# Shaping a minibinder for UPF0102 protein A2Y07_11940

The target is UPF0102 protein A2Y07_11940, from Planctomycetota.

Target sequence: MLGFVFNRRALLKDPKRLGRWGEIKSERFLRRKGLRTLARNFNCKTGEIDLVMAEPRDGTIVFVEVKTRTSEEYFAAEAAVTAAKRRCVVSAAKYFAIRNKVEGRPRRFDVVAVVLGKKGEPEIRHFEYAVVP

Starting minibinder: PTVSQLFKYYKSNFANIFFFLELAIKKEKDPKKFKEIVKALAKAFRKLMRSFKKFLKESPPEELLKAFLDELQ

A model of the two together, with the target as the first chain:
Amino acid sequence: MLGFVFNRRALLKDPKRLGRWGEIKSERFLRRKGLRTLARNFNCKTGEIDLVMAEPRDGTIVFVEVKTRTSEEYFAAEAAVTAAKRRCVVSAAKYFAIRNKVEGRPRRFDVVAVVLGKKGEPEIRHFEYAVVP
Amino acid sequence: PTVSQLFKYYKSNFANIFFFLELAIKKEKDPKKFKEIVKALAKAFRKLMRSFKKFLKESPPEELLKAFLDELQ
């Protein structure tokens, strides 16, 4: 499914499509920074992780939350990470590590913010170590 | 977590707050929503700042300096 066509109007009207588009953009951005993709949309009983990447230089497993926004969606959720959400992300990371036999590798939790403006290319920002377990 | 990892954590989380504040200033046109966003960001900033001050106070100065210099690269 590599033929994704950018359609701003369609993305603004469909939250699921917008989210998936943001994940695709984030993955490509992170790959340009030298990270490798290990998994997309990892789900388990206690949580979910949008992207799981690897840092080849030191073997770190990077768990990524992708936040895709238009101007009207910036409120609060970005600035107010609850303890419950943090626990879910950490729990899901643990399950990923066990299932994929990478328990011995270092882990970090990053956020990528993708903001679709009115015109032009989306703004992408990468926040390393955005969550500490 | 190491002092270096915690320093990166604080750097990232402060940057996140300011990124979304900047975005709200640029893009949010509803004054009521704008005020709500600013209140939430201000609350998050105060909480993060209290935690950061404690981190600075409790961390060895040599490790803080190393972490800071590493981030200037």

All structures and binding effects described here are computed estimates that have not been tested by experiment.

## Along the binder's first helix

What does K27Y do in helix 1, where the binder's lysine rests against target S71 and Y74?

Prediction: The modelled interface improves greatly, and this variant becomes the parent for further substitutions. Y27 keeps both contacts, reaches target K118 and hydrogen-bonds to target E123. Its rigid ring probably fills this site better than a flexible lysine.

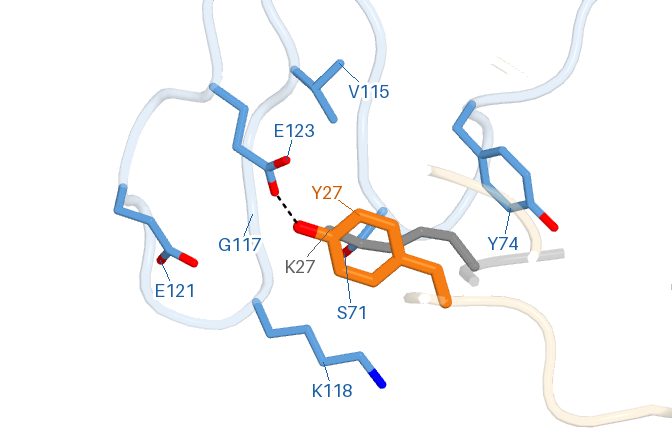
K27Y near target S71, Y74, K118 and E123, with the old side chain gray, the new one orange and target residues blue. Each close-up shows one of several predicted models, with close polar atoms joined by dashes; the text counts only contacts that most of the models share.

Binder Q5 and K8 both touch target Y129; how does Q5E/K8Q fare?

Prediction: It is a poorer predicted binder than the parent. Both replacements still touch Y129, but binder Y27 and E28 lose contacts with target Y74. Neither substitution can be blamed alone.

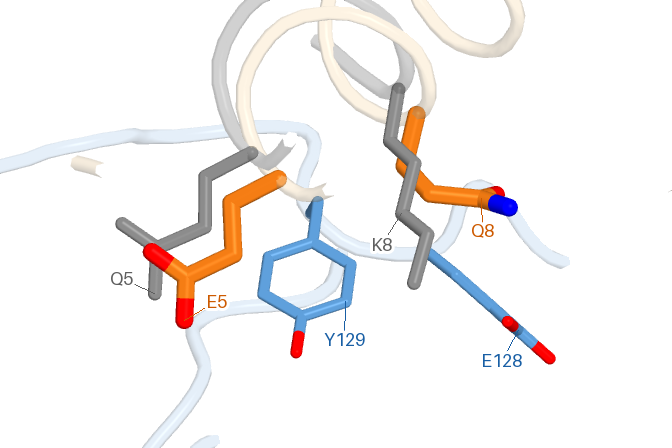
Q5E/K8Q beside target E128 and Y129.

What about K8R/F19Y, which alters that lysine and the ring lying against target V115, R125 and F127?

Prediction: The modelled interface deteriorates sharply. R8 hydrogen-bonds to target Y129, and Y19 to target E72 and R125, but the binder shifts and position 19 leaves V115. The added hydroxyl may suit this largely nonpolar patch poorly.

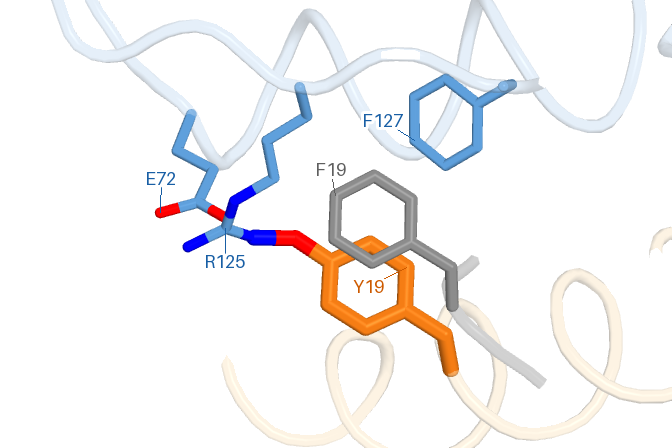
F19Y near target E72, R125 and F127, with the old binder overlaid on the new pose.

Y27K/D70E replaces the tyrosine contacting target S71, Y74, K118 and E123, plus a helix 3 aspartate with no lasting target contact. What follows?

Prediction: The pair is computed to be strongly unfavorable. Neither new residue holds a target contact. Since Y27K reverses the first substitution, losing the ring is the likely cause.

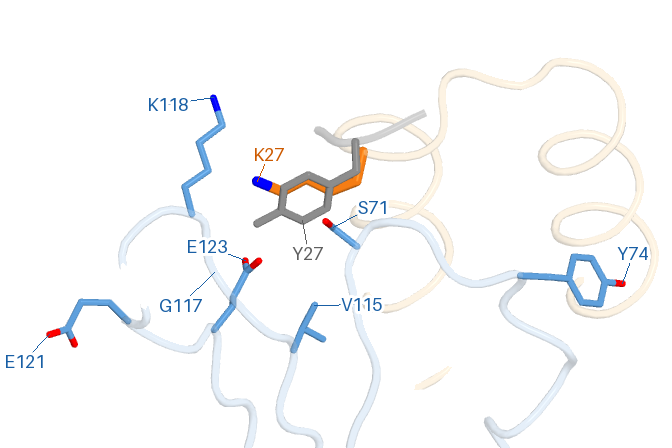
Y27K near target S71, Y74, K118 and E123.

## The target's strands and the Y74 loop

How does the binder respond to Q5E/N16M, where Q5 meets target Y129 and N16 meets target F127?

Prediction: This variant is more likely to bind, by the model, and becomes the parent. E5 stays on Y129, while M16 touches target V111 as well as F127. Methionine plausibly suits these hydrophobic strand residues better than asparagine, although its effect is not isolated.

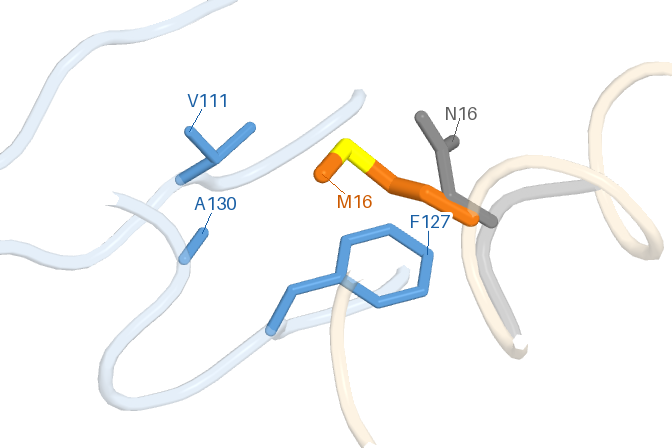
N16M among target V111, F127 and A130.

Binder A24 only grazes target Y74. What does A24M change?

Prediction: Computed binding is about the same, so the parent stays. M24 settles against Y74, but binder Y27 and E28 each lose a contact with it, perhaps cancelling the gain.

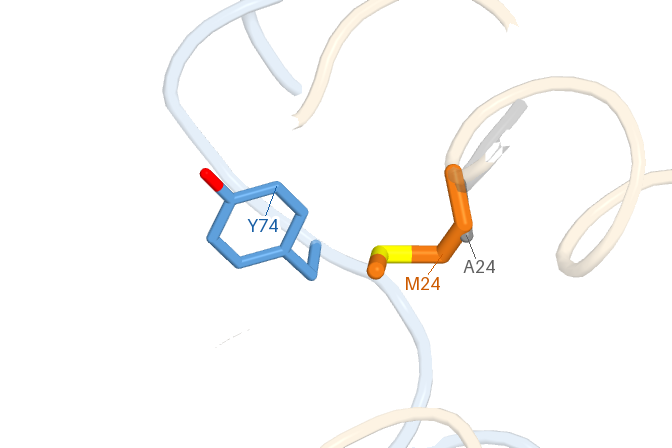
A24M beside target Y74.

What happens with Y27L, given that the tyrosine touches target S71 and Y74 and hydrogen-bonds to target E123?

Prediction: Leucine is predicted to destabilize the complex. It retains only S71, and neighboring binder E28 also loses contacts with Y74. A shorter, branched side chain apparently cannot span this site.

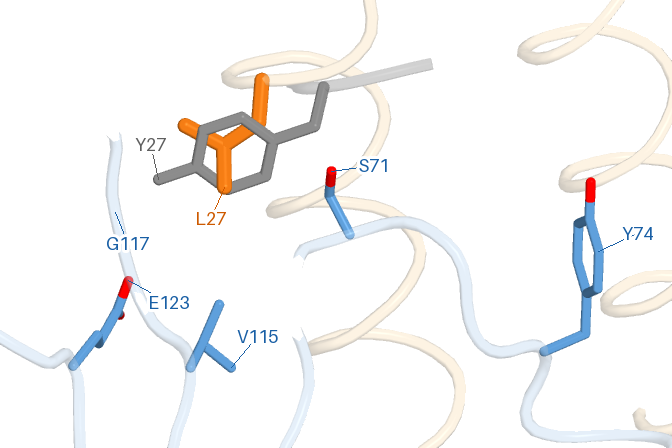
Y27L near target S71, Y74 and E123.

Binder P1 brushes target V132 and P133, while F19 covers target A113, V115, R125 and F127. Where does P1G/F19Q lead?

Prediction: The variant is far less likely to bind, by the model. It cannot be placed reliably on the target, so its contacts are unknown. Trading a hydrophobic ring for a polar amide is a plausible cause, though P1G may contribute.

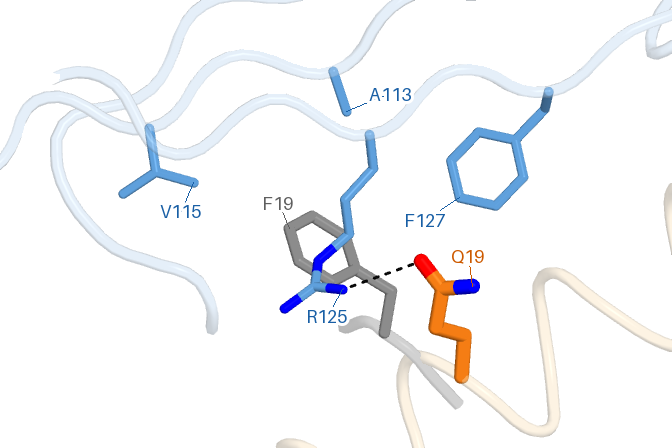
F19Q with target A113, V115, R125 and F127.

And F20E, at a helix 1 ring that only skims target K67 and F75?

Prediction: The substitution is computed to be favorable and is carried forward. E20 forms a salt bridge with target R69 and touches target A79, while binder E22 pairs with target R125. Charge pairing seems to outweigh losing the hydrogen bond from binder Y27 to target E123.

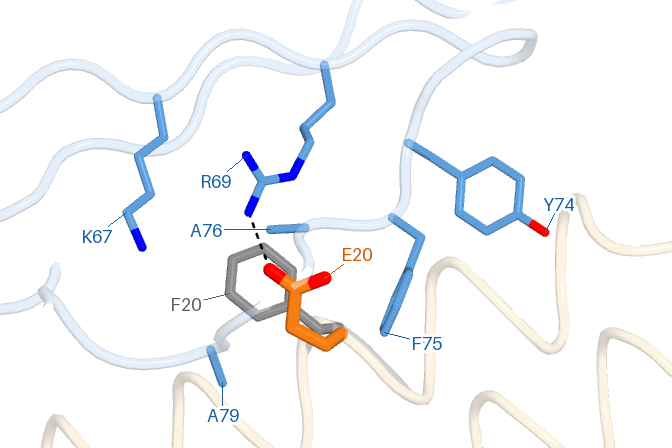
F20E near target K67, R69, F75 and A79.

## Around target F127 and Y129

Binder A15 sits against target F127. What is the effect of A15M?

Prediction: The modelled interface is essentially unchanged, and alanine stays. Methionine touches the same ring and finds no additional partner, so its length appears to add little.

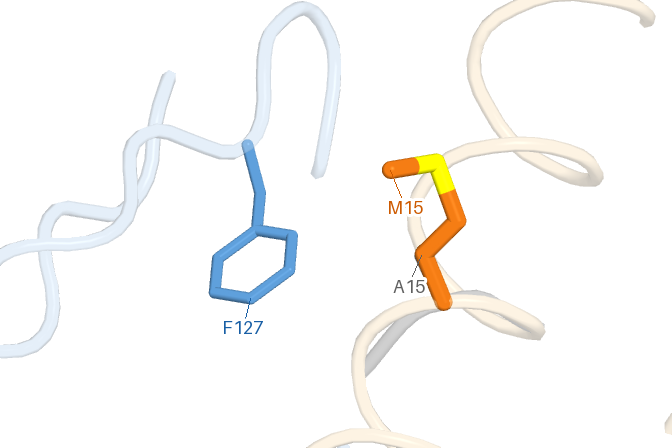
A15M beside target F127.

How does K8W/Y9L compare, when K8 contacts target Y129 and Y9 lies along target A130, V131 and V132?

Prediction: It is a much poorer predicted binder. Those contacts persist and W8 adds target E128, but binder E5, S12 and E20 each lose a contact. Changing the bulk at two adjacent positions may disturb how the helix sits.

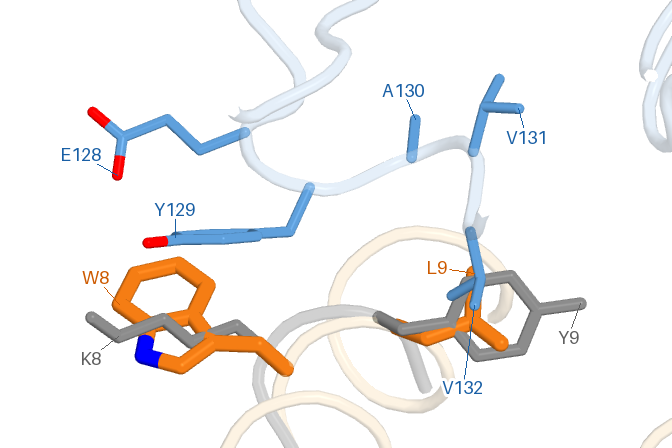
K8W/Y9L along target E128 through V132.

Binder S12 touches target F127 and hydrogen-bonds to the target's E128 backbone, while E28, in a binder loop, hydrogen-bonds to target Y74. What comes of S12K/E28L?

Prediction: The pair is predicted to destabilize the complex substantially. K12 makes only glancing contacts, and L28 touches Y74 without hydrogen bonds. Lysine may be too long for serine's spot, and leucine has no polar tip; either could matter.

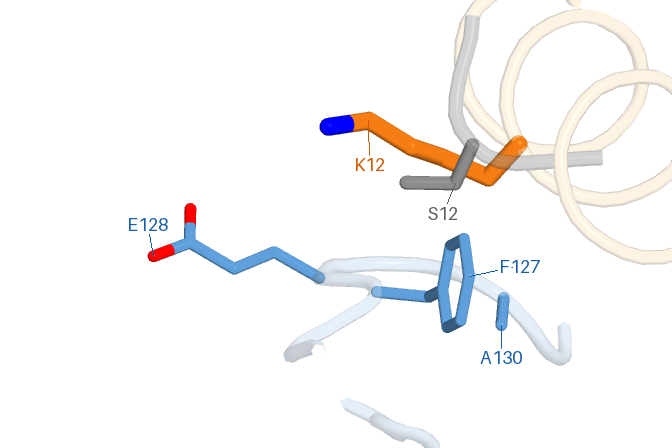
S12K near target F127, E128 and A130.

Does E5V matter, where the binder's glutamate leans on target Y129?

Prediction: It is computed to be roughly neutral, and the parent is kept. Valine maintains the contact, suggesting that charge is unimportant here.

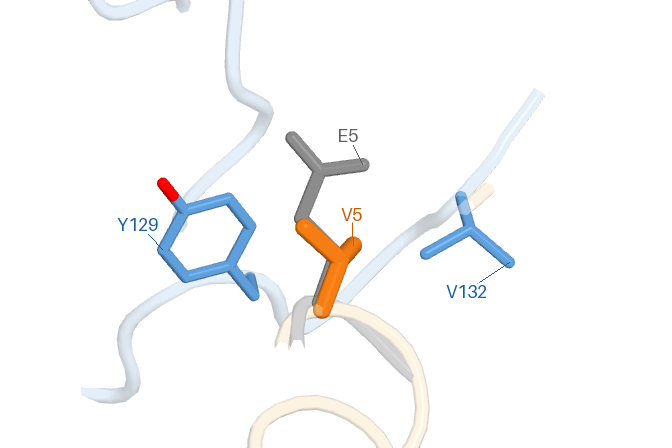
E5V near target Y129 and V132.

## Across the binding face of helix 1

What does K8Q/Y27R do, replacing the lysine on target Y129 and the tyrosine on target S71 and Y74?

Prediction: The modelled interface deteriorates markedly. Q8 keeps Y129, and R27 keeps S71 while hydrogen-bonding to the target's L116 backbone. However, binder positions 27 and 28 both lose Y74. That fits a preference for tyrosine at 27, although K8Q may share responsibility.

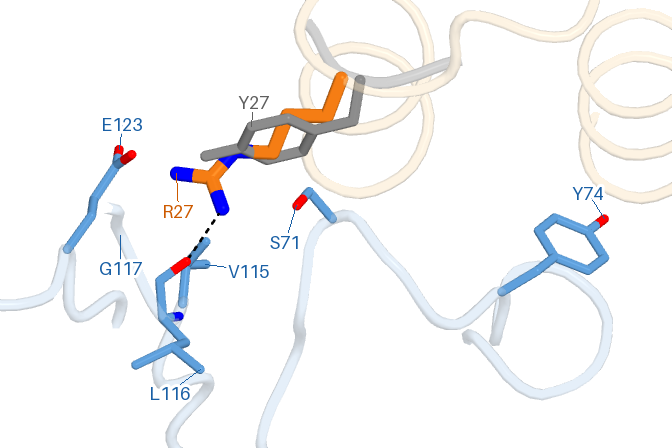
Y27R near target S71, Y74 and L116.

With E5 on target Y129 and F19 across target A113, V115, R125 and F127, how does E5I/F19W fare?

Prediction: It is about as likely to bind, by the model, and is not adopted. I5 retains Y129, while W19 keeps R125 and F127 but loses A113 and V115. A larger, mostly hydrophobic ring seems tolerable.

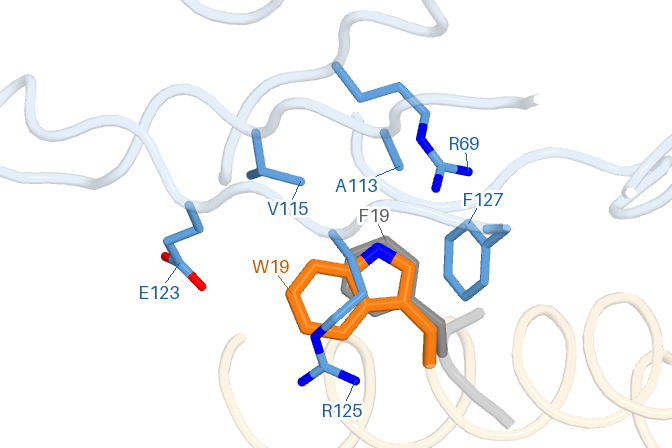
F19W among target A113, V115, R125 and F127.

What about K8Y alone, at the lysine lying against target Y129?

Prediction: The substitution is computed to be unfavorable, so lysine stays. Y8 still touches Y129, and the contacts do not explain the decline.

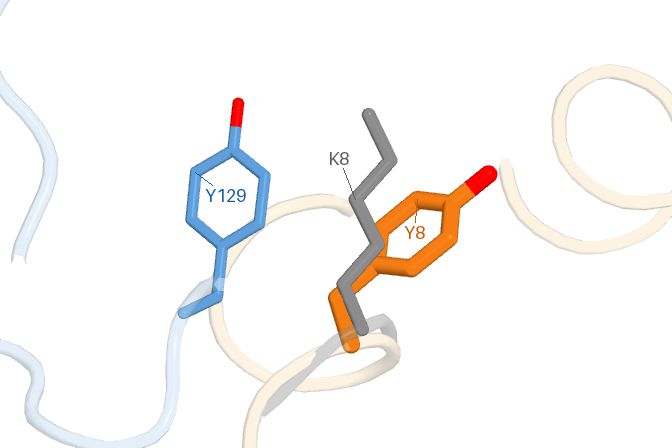
K8Y beside target Y129.

## The whole interface

The best design carries Q5E/N16M/F20E/K27Y. It is a far better predicted binder than the start, with a confidently modelled interface.

Final sequence: PTVSELFKYYKSNFAMIFFELELAIKYEKDPKKFKEIVKALAKAFRKLMRSFKKFLKESPPEELLKAFLDELQ

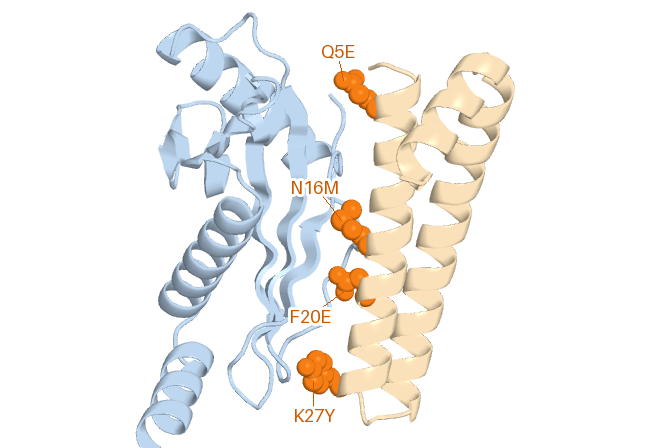
The final complex, with the target pale blue, the binder pale orange and the Q5E/N16M/F20E/K27Y side chains as orange spheres.

The predictions favor a helix that lays hydrophobic side chains across target V111, A113, V115 and F127. That means methionine at binder position 16 and phenylalanine, or perhaps tryptophan, at 19, though both preferences rest on paired substitutions. Single substitutions give firmer support to binder Y27 against target S71 and Y74, and to binder E20 opposite target R69.

They also favor retaining binder K8 and, less certainly, Y9 and the hydrogen-bonding S12 and E28. Position 5 is permissive, and methionine at 15 or 24 brings no predicted gain. The changes to avoid, by the model, are lysine, leucine or arginine at 27, tyrosine at 8, and probably glutamine or tyrosine at 19.